# A minibinder against a NUDIX domain from Terriglobia

A tyrosine sits between a histidine and an isoleucine on one of the target's strands, at the heart of a site that also takes in neighbouring strands, loops and helices. The target is a NUDIX domain-containing protein from Terriglobia, of which this sequence may be a single domain.

Target: MIIQDGRVLLVERAKEPLKGYWSLPGGAVETGEALEDALRREVLEETGLEVEVLGLVEVFERVTRDVEGAAEYHYILLDYVCVPTGGVLCAADDAAQARWFSLAELDGLRITEGTPPVIRKAFAWFAERTARK

Starting binder, 94 residues: SRERERERLARKLLRLFREALDADDEDDAETAQAIIVLYRELRKYLPDDFPDLAGFDLEAFEKRLKELAAKEGPKKAKSAFGGNVALPFKRKKQ

Co-folded model of the target and the binder:
């Protein structure tokens, strides 16, 4: 999650599933890739921005099931707070658009499930961190 | 509440670490990667002598992951979910 000036950066998904929904920039870790390198790579690919990773704010889980109803994959979703350090904002790769939103602007947005609560938590986390340096 | 939040994240990461170890079948690069990542995140919260972390051979898992990745090439996990970073691991059939 990338925060600047009281706004969060979201990307509009260009591909199924959930094409046209707004989500946090990011993606899967590639085999053998360090977690922060994966995050920086995905952000750069989707948004053109370079970022500094500040810390972990939330962990979600999703379990998919096969046709027999047995658990097949466990997805661990790690949400970090980042700040921009360089680059020029340009939606690319799997992102149709990249835009900054305030918290108030999220209410009317087609946004991926569970994302608004995490954004609110991340803003609280960021405010607390920056207030005490 | 900040300390409570750190404890909540640590407990969740620890449970996931235990579950990933239980699911490990030694031929699964994604599970090995999830284990490595979870271990490294847990070390931000817990010392290396914490019961679940003590005796964990990170270097052996990193070596195994490297060998598996060389054999199959890079794989991207599909992500249909929100969040910054996704770590899939395959669960054993029940």
């Amino acid at each position: 999650m990338i925060i600047q000036d009281g706004r969060v950066l979201l990307v509009e998904r260009a591909k199924e599933p959930l094409k046209g929904y707004w989500s946090l920039p990011g993606g899967a870790v590639e085999t053998g890739e360090a977690l922060e390198d994966a995050l920086r790579r995905e952000v750069l690919e989707e948004t053109g921005l370079e970022v500094e990773v500040l810390g972990l704010v939330e962990v979600f889980e999703r379990v998919t099931r096969d046709v027999e109803g047995a658990a097949e994959y466990h997805y661990i979703l790690l949400d970090y707070v980042c700040v921009p350090t360089g680059g020029v904002l340009c939606a690319a790769d799997d992102a149709a658009q990249a835009r900054w939103f305030s918290l108030a602007e999220l209410d009317g947005l087609r946004i991926t499930e569970g994302t608004p609560p995490v954004i609110r938590k991340a803003f609280a986390w960021f405010a607390e961190r920056t207030a005490r340096k | 509440s900040r300390e409570r939040e750190r404890e909540r994240l640590a407990r969740k990461l620890l449970r996931l670490f235990r579950e990933a170890l239980d699911a490990d079948d030694e031929d699964d690069a994604e599970t090995a990667q999830a284990i490595i990542v979870l271990y490294r995140e847990l070390r931000k919260y817990l010392p290396d002598d914490f019961p679940d972390l003590a005796g964990f051979d990170l270097e052996a898992f990193e070596k195994r992951l490297k060998e598996l990745a060389a054999k199959e090439g890079p794989k991207k996990a599909k992500s249909a979910f929100g969040g910054n970073v996704a770590l899939p691991f395959k669960r054993k059939k029940q």

No binding has been measured here: every structure and every outcome is a computed prediction.

In the starting model, binder helix 1 lies along target Val57 to Glu61, and helices 2 and 4 meet target Thr31. A long loop then leads into a binder strand that pairs with the backbone of target His74, Ile76 and Leu78, passing the central Tyr75. All replacements are in the binder, and each variant is compared with the parent sequence, the best design up to that point.

## Helix 1 and the paired strand

The first variant combines p.Arg8Ala in helix 1 with p.Phe81Tyr in the long loop, and the upshot is about the same predicted binding. Alanine gives up a salt bridge to target Glu58, but also removes a positive charge near target Lys121, and these effects may offset each other. Tyrosine still rests against target Arg62 but loses the phenylalanine's contacts with target Tyr75 and Leu77. The parent sequence stays.

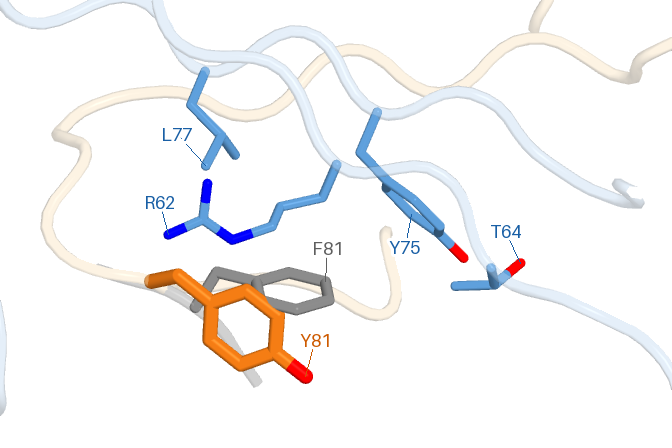
The p.Phe81Tyr replacement near target Arg62, Tyr75 and Leu77, with the old side chain gray, the new one orange and target residues blue. The close-ups each come from a single predicted structure, whose polar contacts are dashed; the text counts only contacts that most of the models share.

For p.Lys12Phe in helix 1 with p.Val85Tyr in the strand, predicted affinity shows a steep decline from the parent sequence. Lys12 normally hydrogen-bonds to the backbone of target Val59, while Val85 nestles against target Leu35 and Leu39. The model cannot place this variant reliably. Lost hydrogen bonding or crowding by a ring could be responsible, and the pair is discarded.

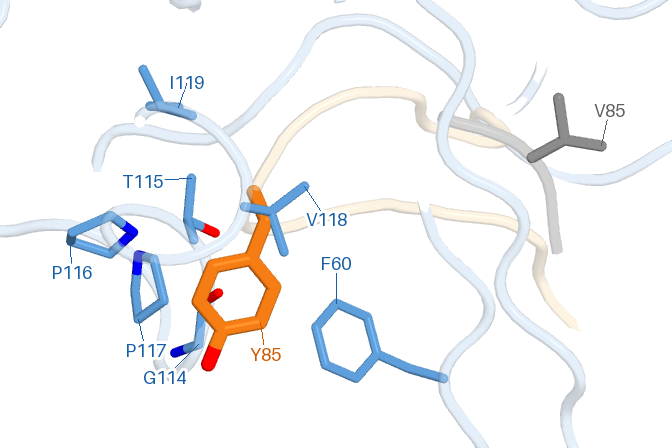
The p.Val85Tyr replacement, with the variant laid onto the earlier design's pose, shown with target Phe60 and Gly114 to Ile119.

The variant with p.Gly82Asp in the loop and p.Ala86Val in the strand is predicted to bind about as well as the parent sequence. Aspartate reaches target Ser23 and hydrogen-bonds to target Thr112, which glycine only grazes. Valine keeps the backbone bonds to target Gly27 and Val29 and adds contact with target Tyr75. The extra contacts bring no evident benefit, and neither replacement is kept.

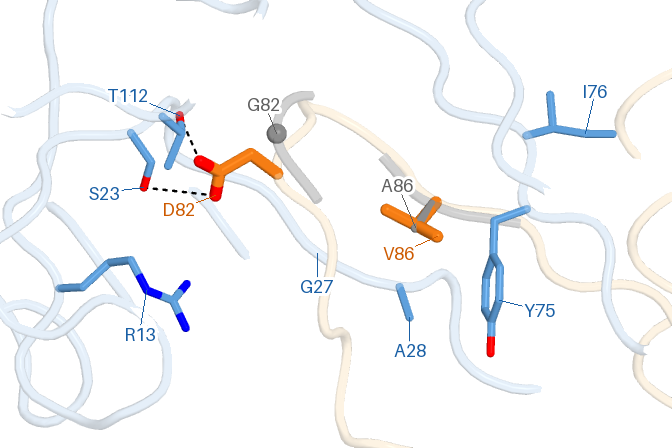
The p.Gly82Asp and p.Ala86Val replacements among target Ser23, Gly27, Tyr75 and Thr112.

With p.Asn84Ser, just before the strand, predicted affinity is maintained. Asparagine hydrogen-bonds to the backbone of target Met1 and Tyr80, and its own backbone bonds to target Gly27, Leu78 and Asp79. The shorter serine only skims this region. The contacts do not explain why that loss is tolerated, and Asn84 stays.

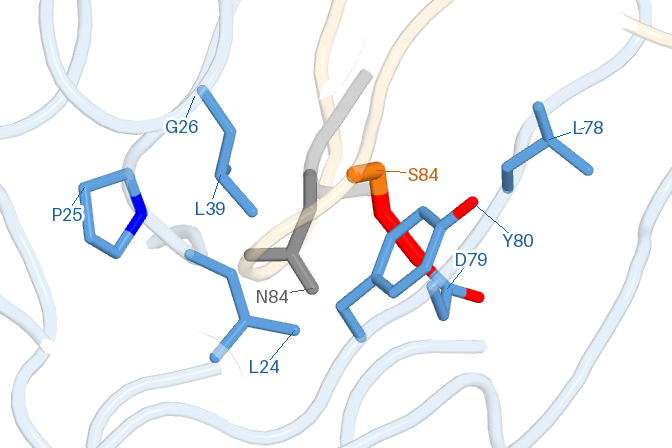
The p.Asn84Ser replacement beside target Leu39, Leu78, Asp79 and Tyr80.

The variant pairing p.Asn84Asp with the strand replacement p.Leu87Pro is one to drop, with weaker predicted binding. Asp84 loses the asparagine's network, and Pro87 loses the leucine's packing against target Val29 and Leu78 and its backbone pairing with target Ile76. Proline has no amide hydrogen to offer a neighbouring strand, and aspartate may be repelled by target Asp79. Either could explain the decline.

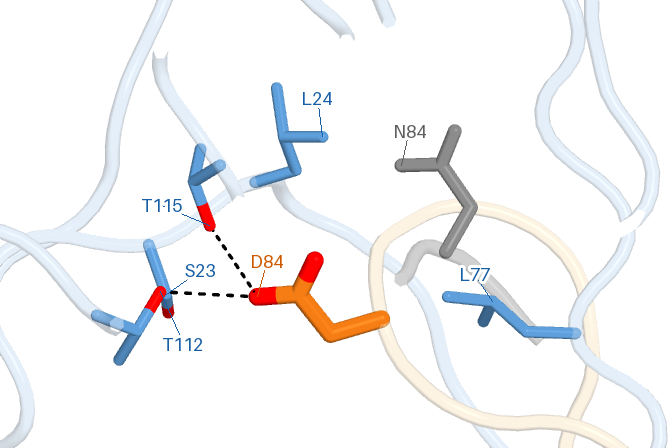
The p.Asn84Asp replacement, with the old binder laid onto the new pose, near target Ser23, Leu77 and Thr112.

The predicted affinity conferred by p.Val85Leu roughly equals that of the parent sequence. Leucine keeps the strand's backbone bond to target Leu78 and its contact with target Leu35, while trading target Leu39 for Val29 and Ala38. This hydrophobic patch seems to accept either aliphatic side chain. Valine is retained.

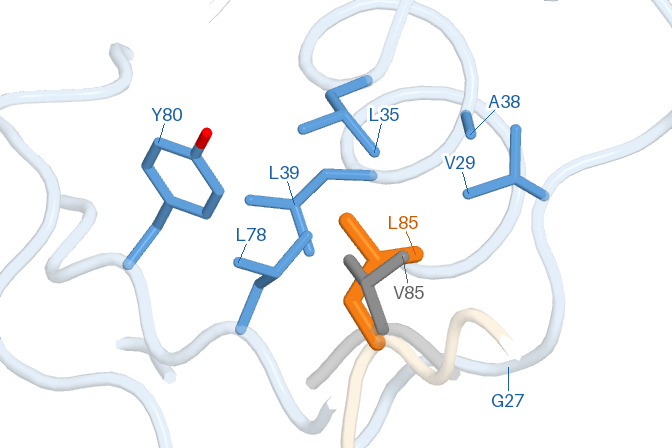
The p.Val85Leu replacement among target Val29, Leu35, Ala38 and Leu39.

## The long loop and the first two helices

For p.Lys76Arg in the long loop, the short answer is that predicted binding hardly changes. Neither side chain holds a lasting contact with the target, and the charge is conserved. Nearby, binder Lys78 gains a salt bridge to target Asp93, without apparent benefit. Lys76 stays.

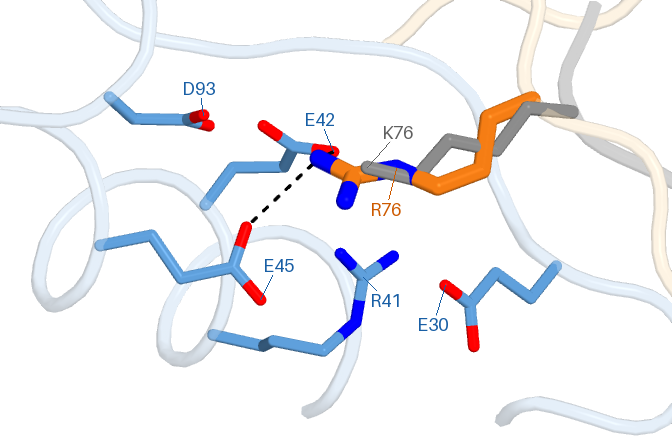
The p.Lys76Arg replacement with target Glu30, Arg41, Glu42, Glu45 and Asp93.

Further along the loop, p.Ala80Thr shows no real departure from the parent sequence in predicted affinity. Alanine makes no persistent contact, and threonine only brushes target Arg13 and Pro17, probably too lightly to matter. It is not carried forward.

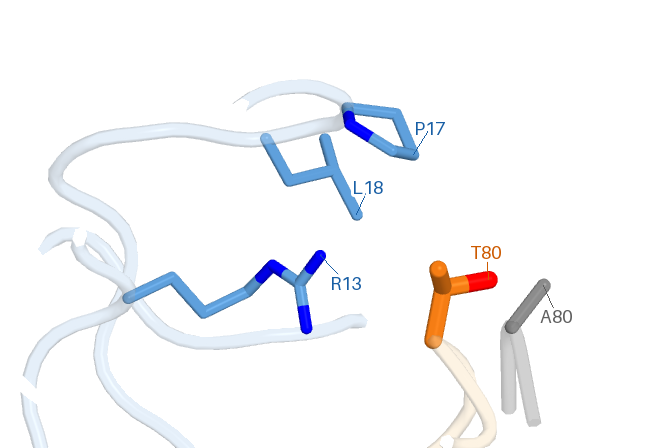
The p.Ala80Thr replacement near target Arg13, Pro17 and Leu18.

The variant with p.Leu38Arg and p.Lys44Glu, both in helix 2, is predicted to bind far worse. In the parent sequence, Leu38 lies against target Ile76, and Lys44 is just within reach of target Glu36. The variant has no dependable modelled pose. A charge against a hydrophobic residue and an acid beside another acid are both plausible causes, and the pair is set aside.

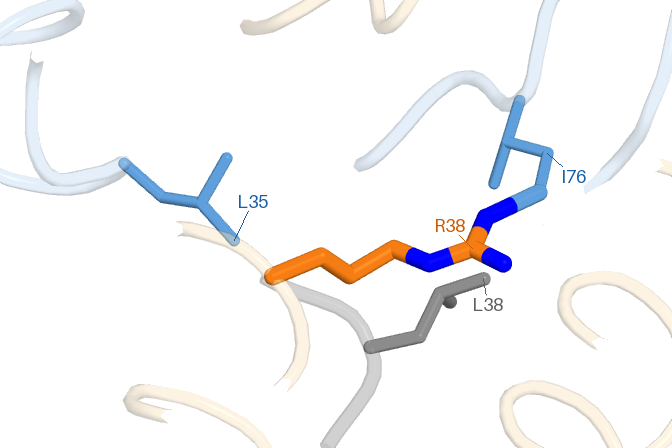
The p.Leu38Arg replacement with target Leu35 and Ile76.

With p.Arg2Lys, at the start of helix 1, predicted affinity holds steady. Both side chains are positive and make only glancing contact with target Glu128, so little changes at this edge of the interface. Arg2 remains.

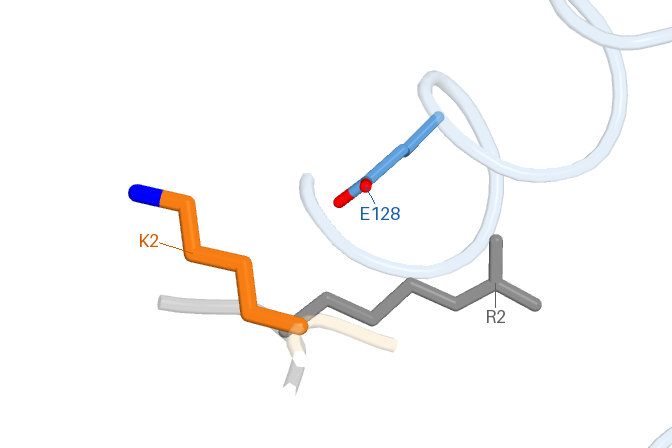
The p.Arg2Lys replacement near target Glu128.

## Around the target's Thr31 loop

The p.Val37Asn variant, in helix 2, is a keeper, with better predicted binding. Valine simply leans on target Leu35. Asparagine preserves that contact and adds a hydrogen bond to the backbone of target Glu33, although binder Gln33 loses its bond to target Glu30. A small amide probably suits this spot because exposed backbone lies beside the hydrophobic surface. This variant becomes the parent sequence.

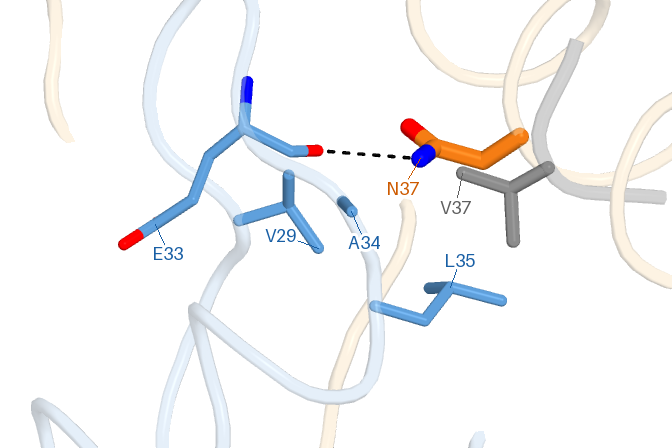
The p.Val37Asn replacement beside target Glu33, Ala34 and Leu35.

The predicted affinity conferred by p.Gln33Asn in helix 2, together with p.Gly83Ser in the long loop, exceeds that of the parent sequence. Like the glutamine, Asn33 touches target Thr31 and bonds to the backbone of target Gly32. It gives up contact with target Val29 but restores the bond to the backbone of target Glu30. Ser83 hydrogen-bonds to target Asp79, which glycine hardly reaches, and binder Asn37 gains a bond to the backbone of target Leu35. Either replacement may supply the gain, and both are carried forward.

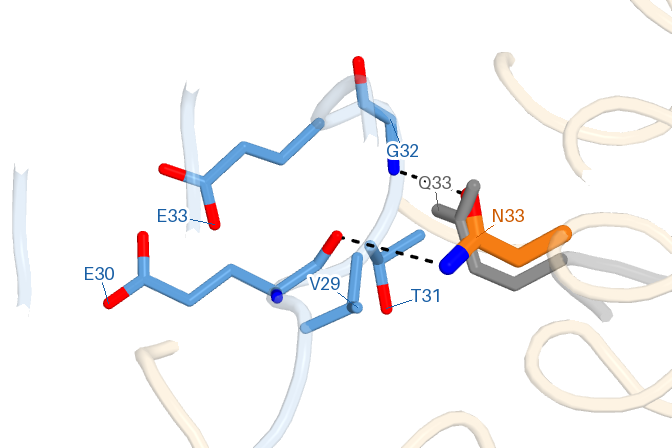
The p.Gln33Asn replacement against the target loop from Val29 to Glu33.

With p.Lys78Pro in the long loop, the bottom line is similar predicted binding. In the current parent sequence, lysine forms salt bridges with target Glu42, Glu45 and Asp93, whereas proline settles against target Tyr75. The bridges appear dispensable, perhaps because this loop can adopt several positions. Lys78 stays.

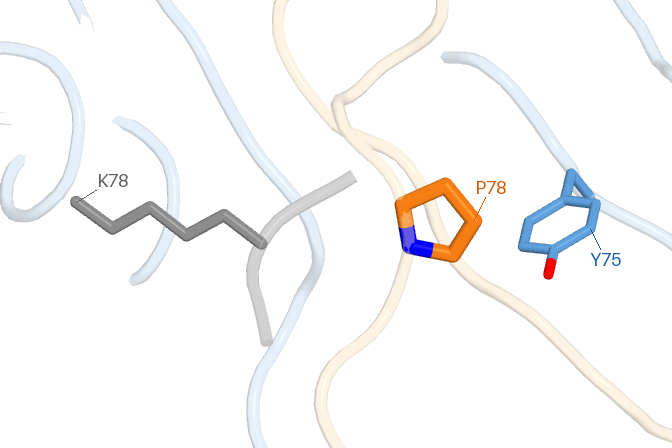
The p.Lys78Pro replacement, with the old binder laid onto the new pose, near target Tyr75.

For p.Ala69Ile in helix 4 with p.Ser79Arg in the loop, predicted affinity shows an improvement over the parent sequence. Isoleucine meets target Thr31 as alanine does, but with more hydrophobic surface. Binder Leu65 loses contact with that threonine, while the backbone of binder Lys75 now hydrogen-bonds to it. Ser79 only skirts target Gly27, Ala28 and Tyr75, and arginine brings its charge close to target Arg13, which would ordinarily be unfavorable. Both replacements enter the parent sequence.

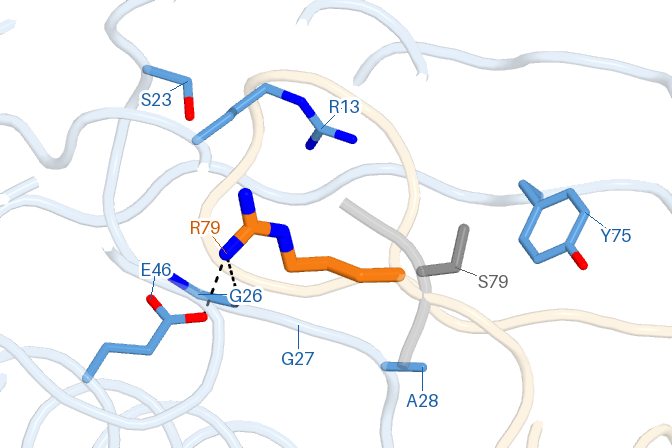
The p.Ser79Arg replacement near target Arg13, Gly27, Ala28 and Tyr75.

## Loop positions and the helix 1 face

The p.Arg79Lys variant is predicted to bind about as well as the parent sequence. Lysine no longer crowds the positive charge of target Arg13, but has only slight contact with target Thr64 and Tyr75. The possible repulsion evidently costs little, and arginine remains.

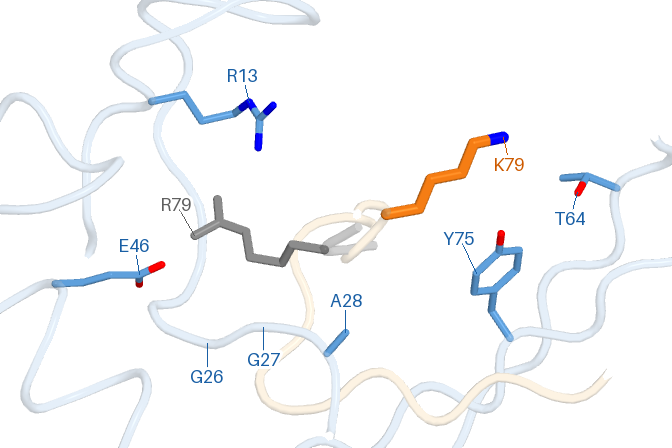
The p.Arg79Lys replacement with target Arg13, Thr64 and Tyr75.

With the reversion p.Arg79Ser, predicted affinity is essentially unchanged. Serine avoids target Arg13 and lies loosely by target Ala28 and Tyr75. Since this variant retains Ile69, it points to the isoleucine as the likely source of the earlier gain. The parent sequence keeps Arg79.

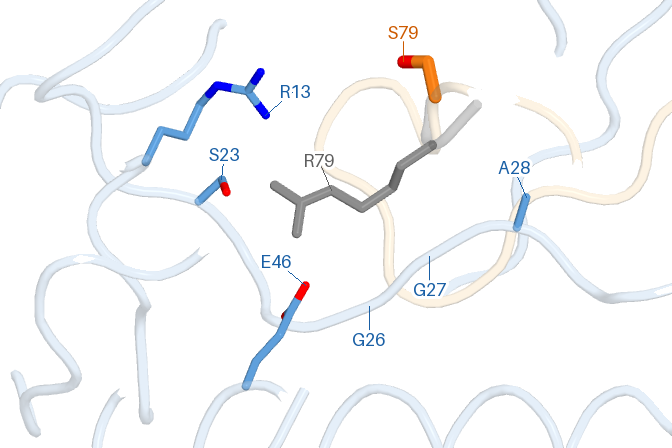
The p.Arg79Ser replacement near target Arg13, Gly27 and Ala28.

The p.Glu5Asp variant, in helix 1, brings neither gain nor loss in predicted binding. Glutamate forms a salt bridge with target Lys121 that the shorter aspartate does not sustain. Such a peripheral pair may contribute little in water. Glu5 stays.

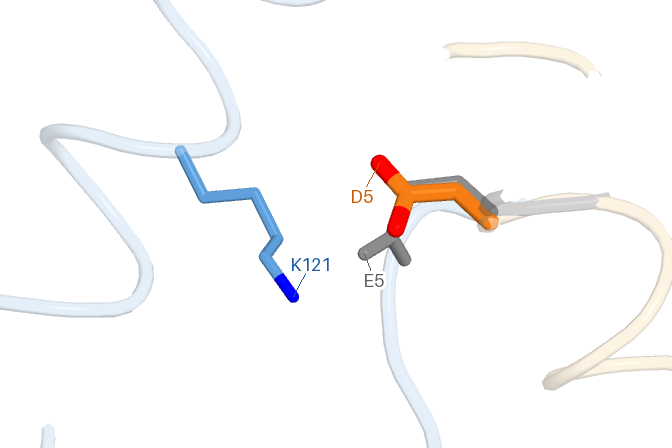
The p.Glu5Asp replacement opposite target Lys121.

The predicted affinity conferred by p.Lys78Asn about matches that of the parent sequence. By now this loop lysine has lost its salt bridges and only grazes target Ala28 and Tyr75, while asparagine makes no lasting contact. As with proline, removing the charge seems to matter little. Lysine is retained.

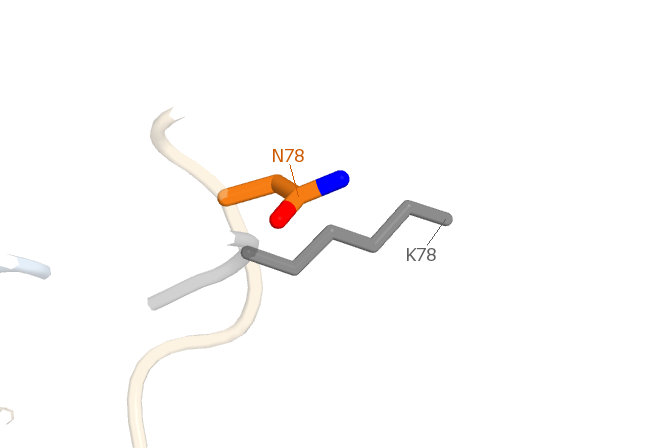
The p.Lys78Asn replacement, with no target residue close enough to be drawn.

For p.Lys12Asn in helix 1 with p.Gly73Lys in the loop, the result is weaker predicted binding. Asparagine loses the lysine's hydrogen bond to the backbone of target Val59 and its packing against target Val59 and Glu61. Gly73 just touches target Thr31, whereas Lys73 stays clear of the target, and binder Lys75 loses its backbone bonds to that threonine. Either the shorter side chain at 12 or the loss of a flexible glycine could be responsible. Neither replacement is kept.

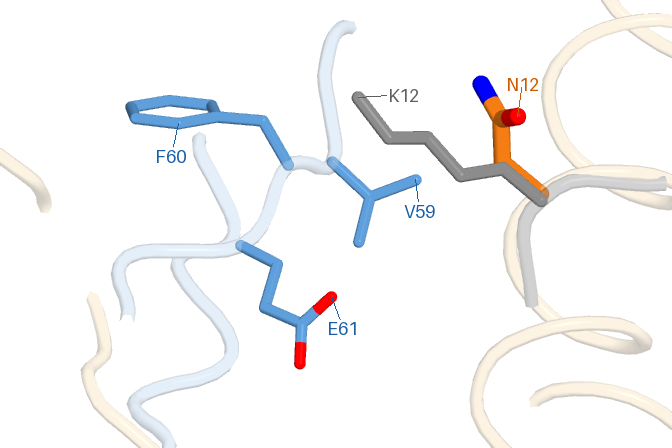
The p.Lys12Asn replacement beside target Val59, Phe60 and Glu61.

## The complex as a whole

The best design carries p.Gln33Asn, p.Val37Asn, p.Ala69Ile, p.Ser79Arg and p.Gly83Ser. It is predicted to bind far better than the starting binder, and its interface is modelled with confidence.

Final binder: SRERERERLARKLLRLFREALDADDEDDAETANAIINLYRELRKYLPDDFPDLAGFDLEAFEKRLKELIAKEGPKKAKRAFGSNVALPFKRKKQ

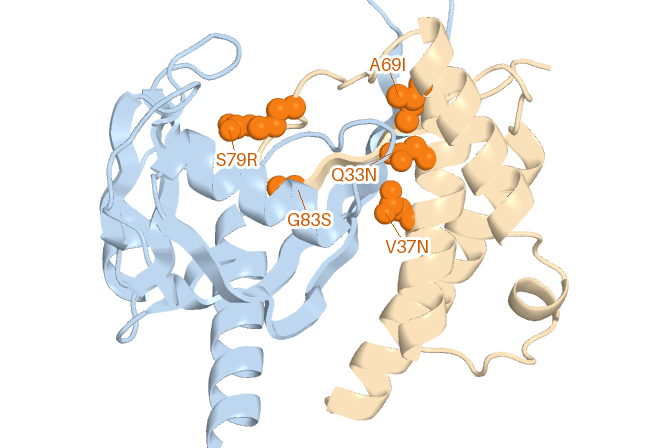
The whole final complex, with the target pale blue, the binder pale orange and the side chains that differ from the start as orange spheres.

## What the target asks of a binder

The predictions favor a binder strand that pairs with target His74, Ile76 and Leu78, with valine or leucine at binder position 85 and hydrophobic Leu87 and Phe89 alongside. Binder Leu16 and Leu38 also cover target Ile76, and the long Lys12 reaches the backbone of target Val59.

The predicted gains cluster around target Glu30 to Leu35. Here the model favors asparagine at binder position 37 to bond with exposed backbone and, by inference, isoleucine at 69 against target Thr31. Asn33 on the same target loop and Ser83 at target Asp79 are supported only as a pair. Binder positions 2, 5, 76 and 78 to 80 tolerate the replacements tried, and peripheral salt bridges appear to add little.

The predictions argue against aromatic rings at binder positions 12 and 85, arginine at 38 with glutamate at 44, aspartate at 84 with proline at 87, and asparagine at 12 with lysine at 73. Each warning applies to a pair, since none of these replacements is tested alone.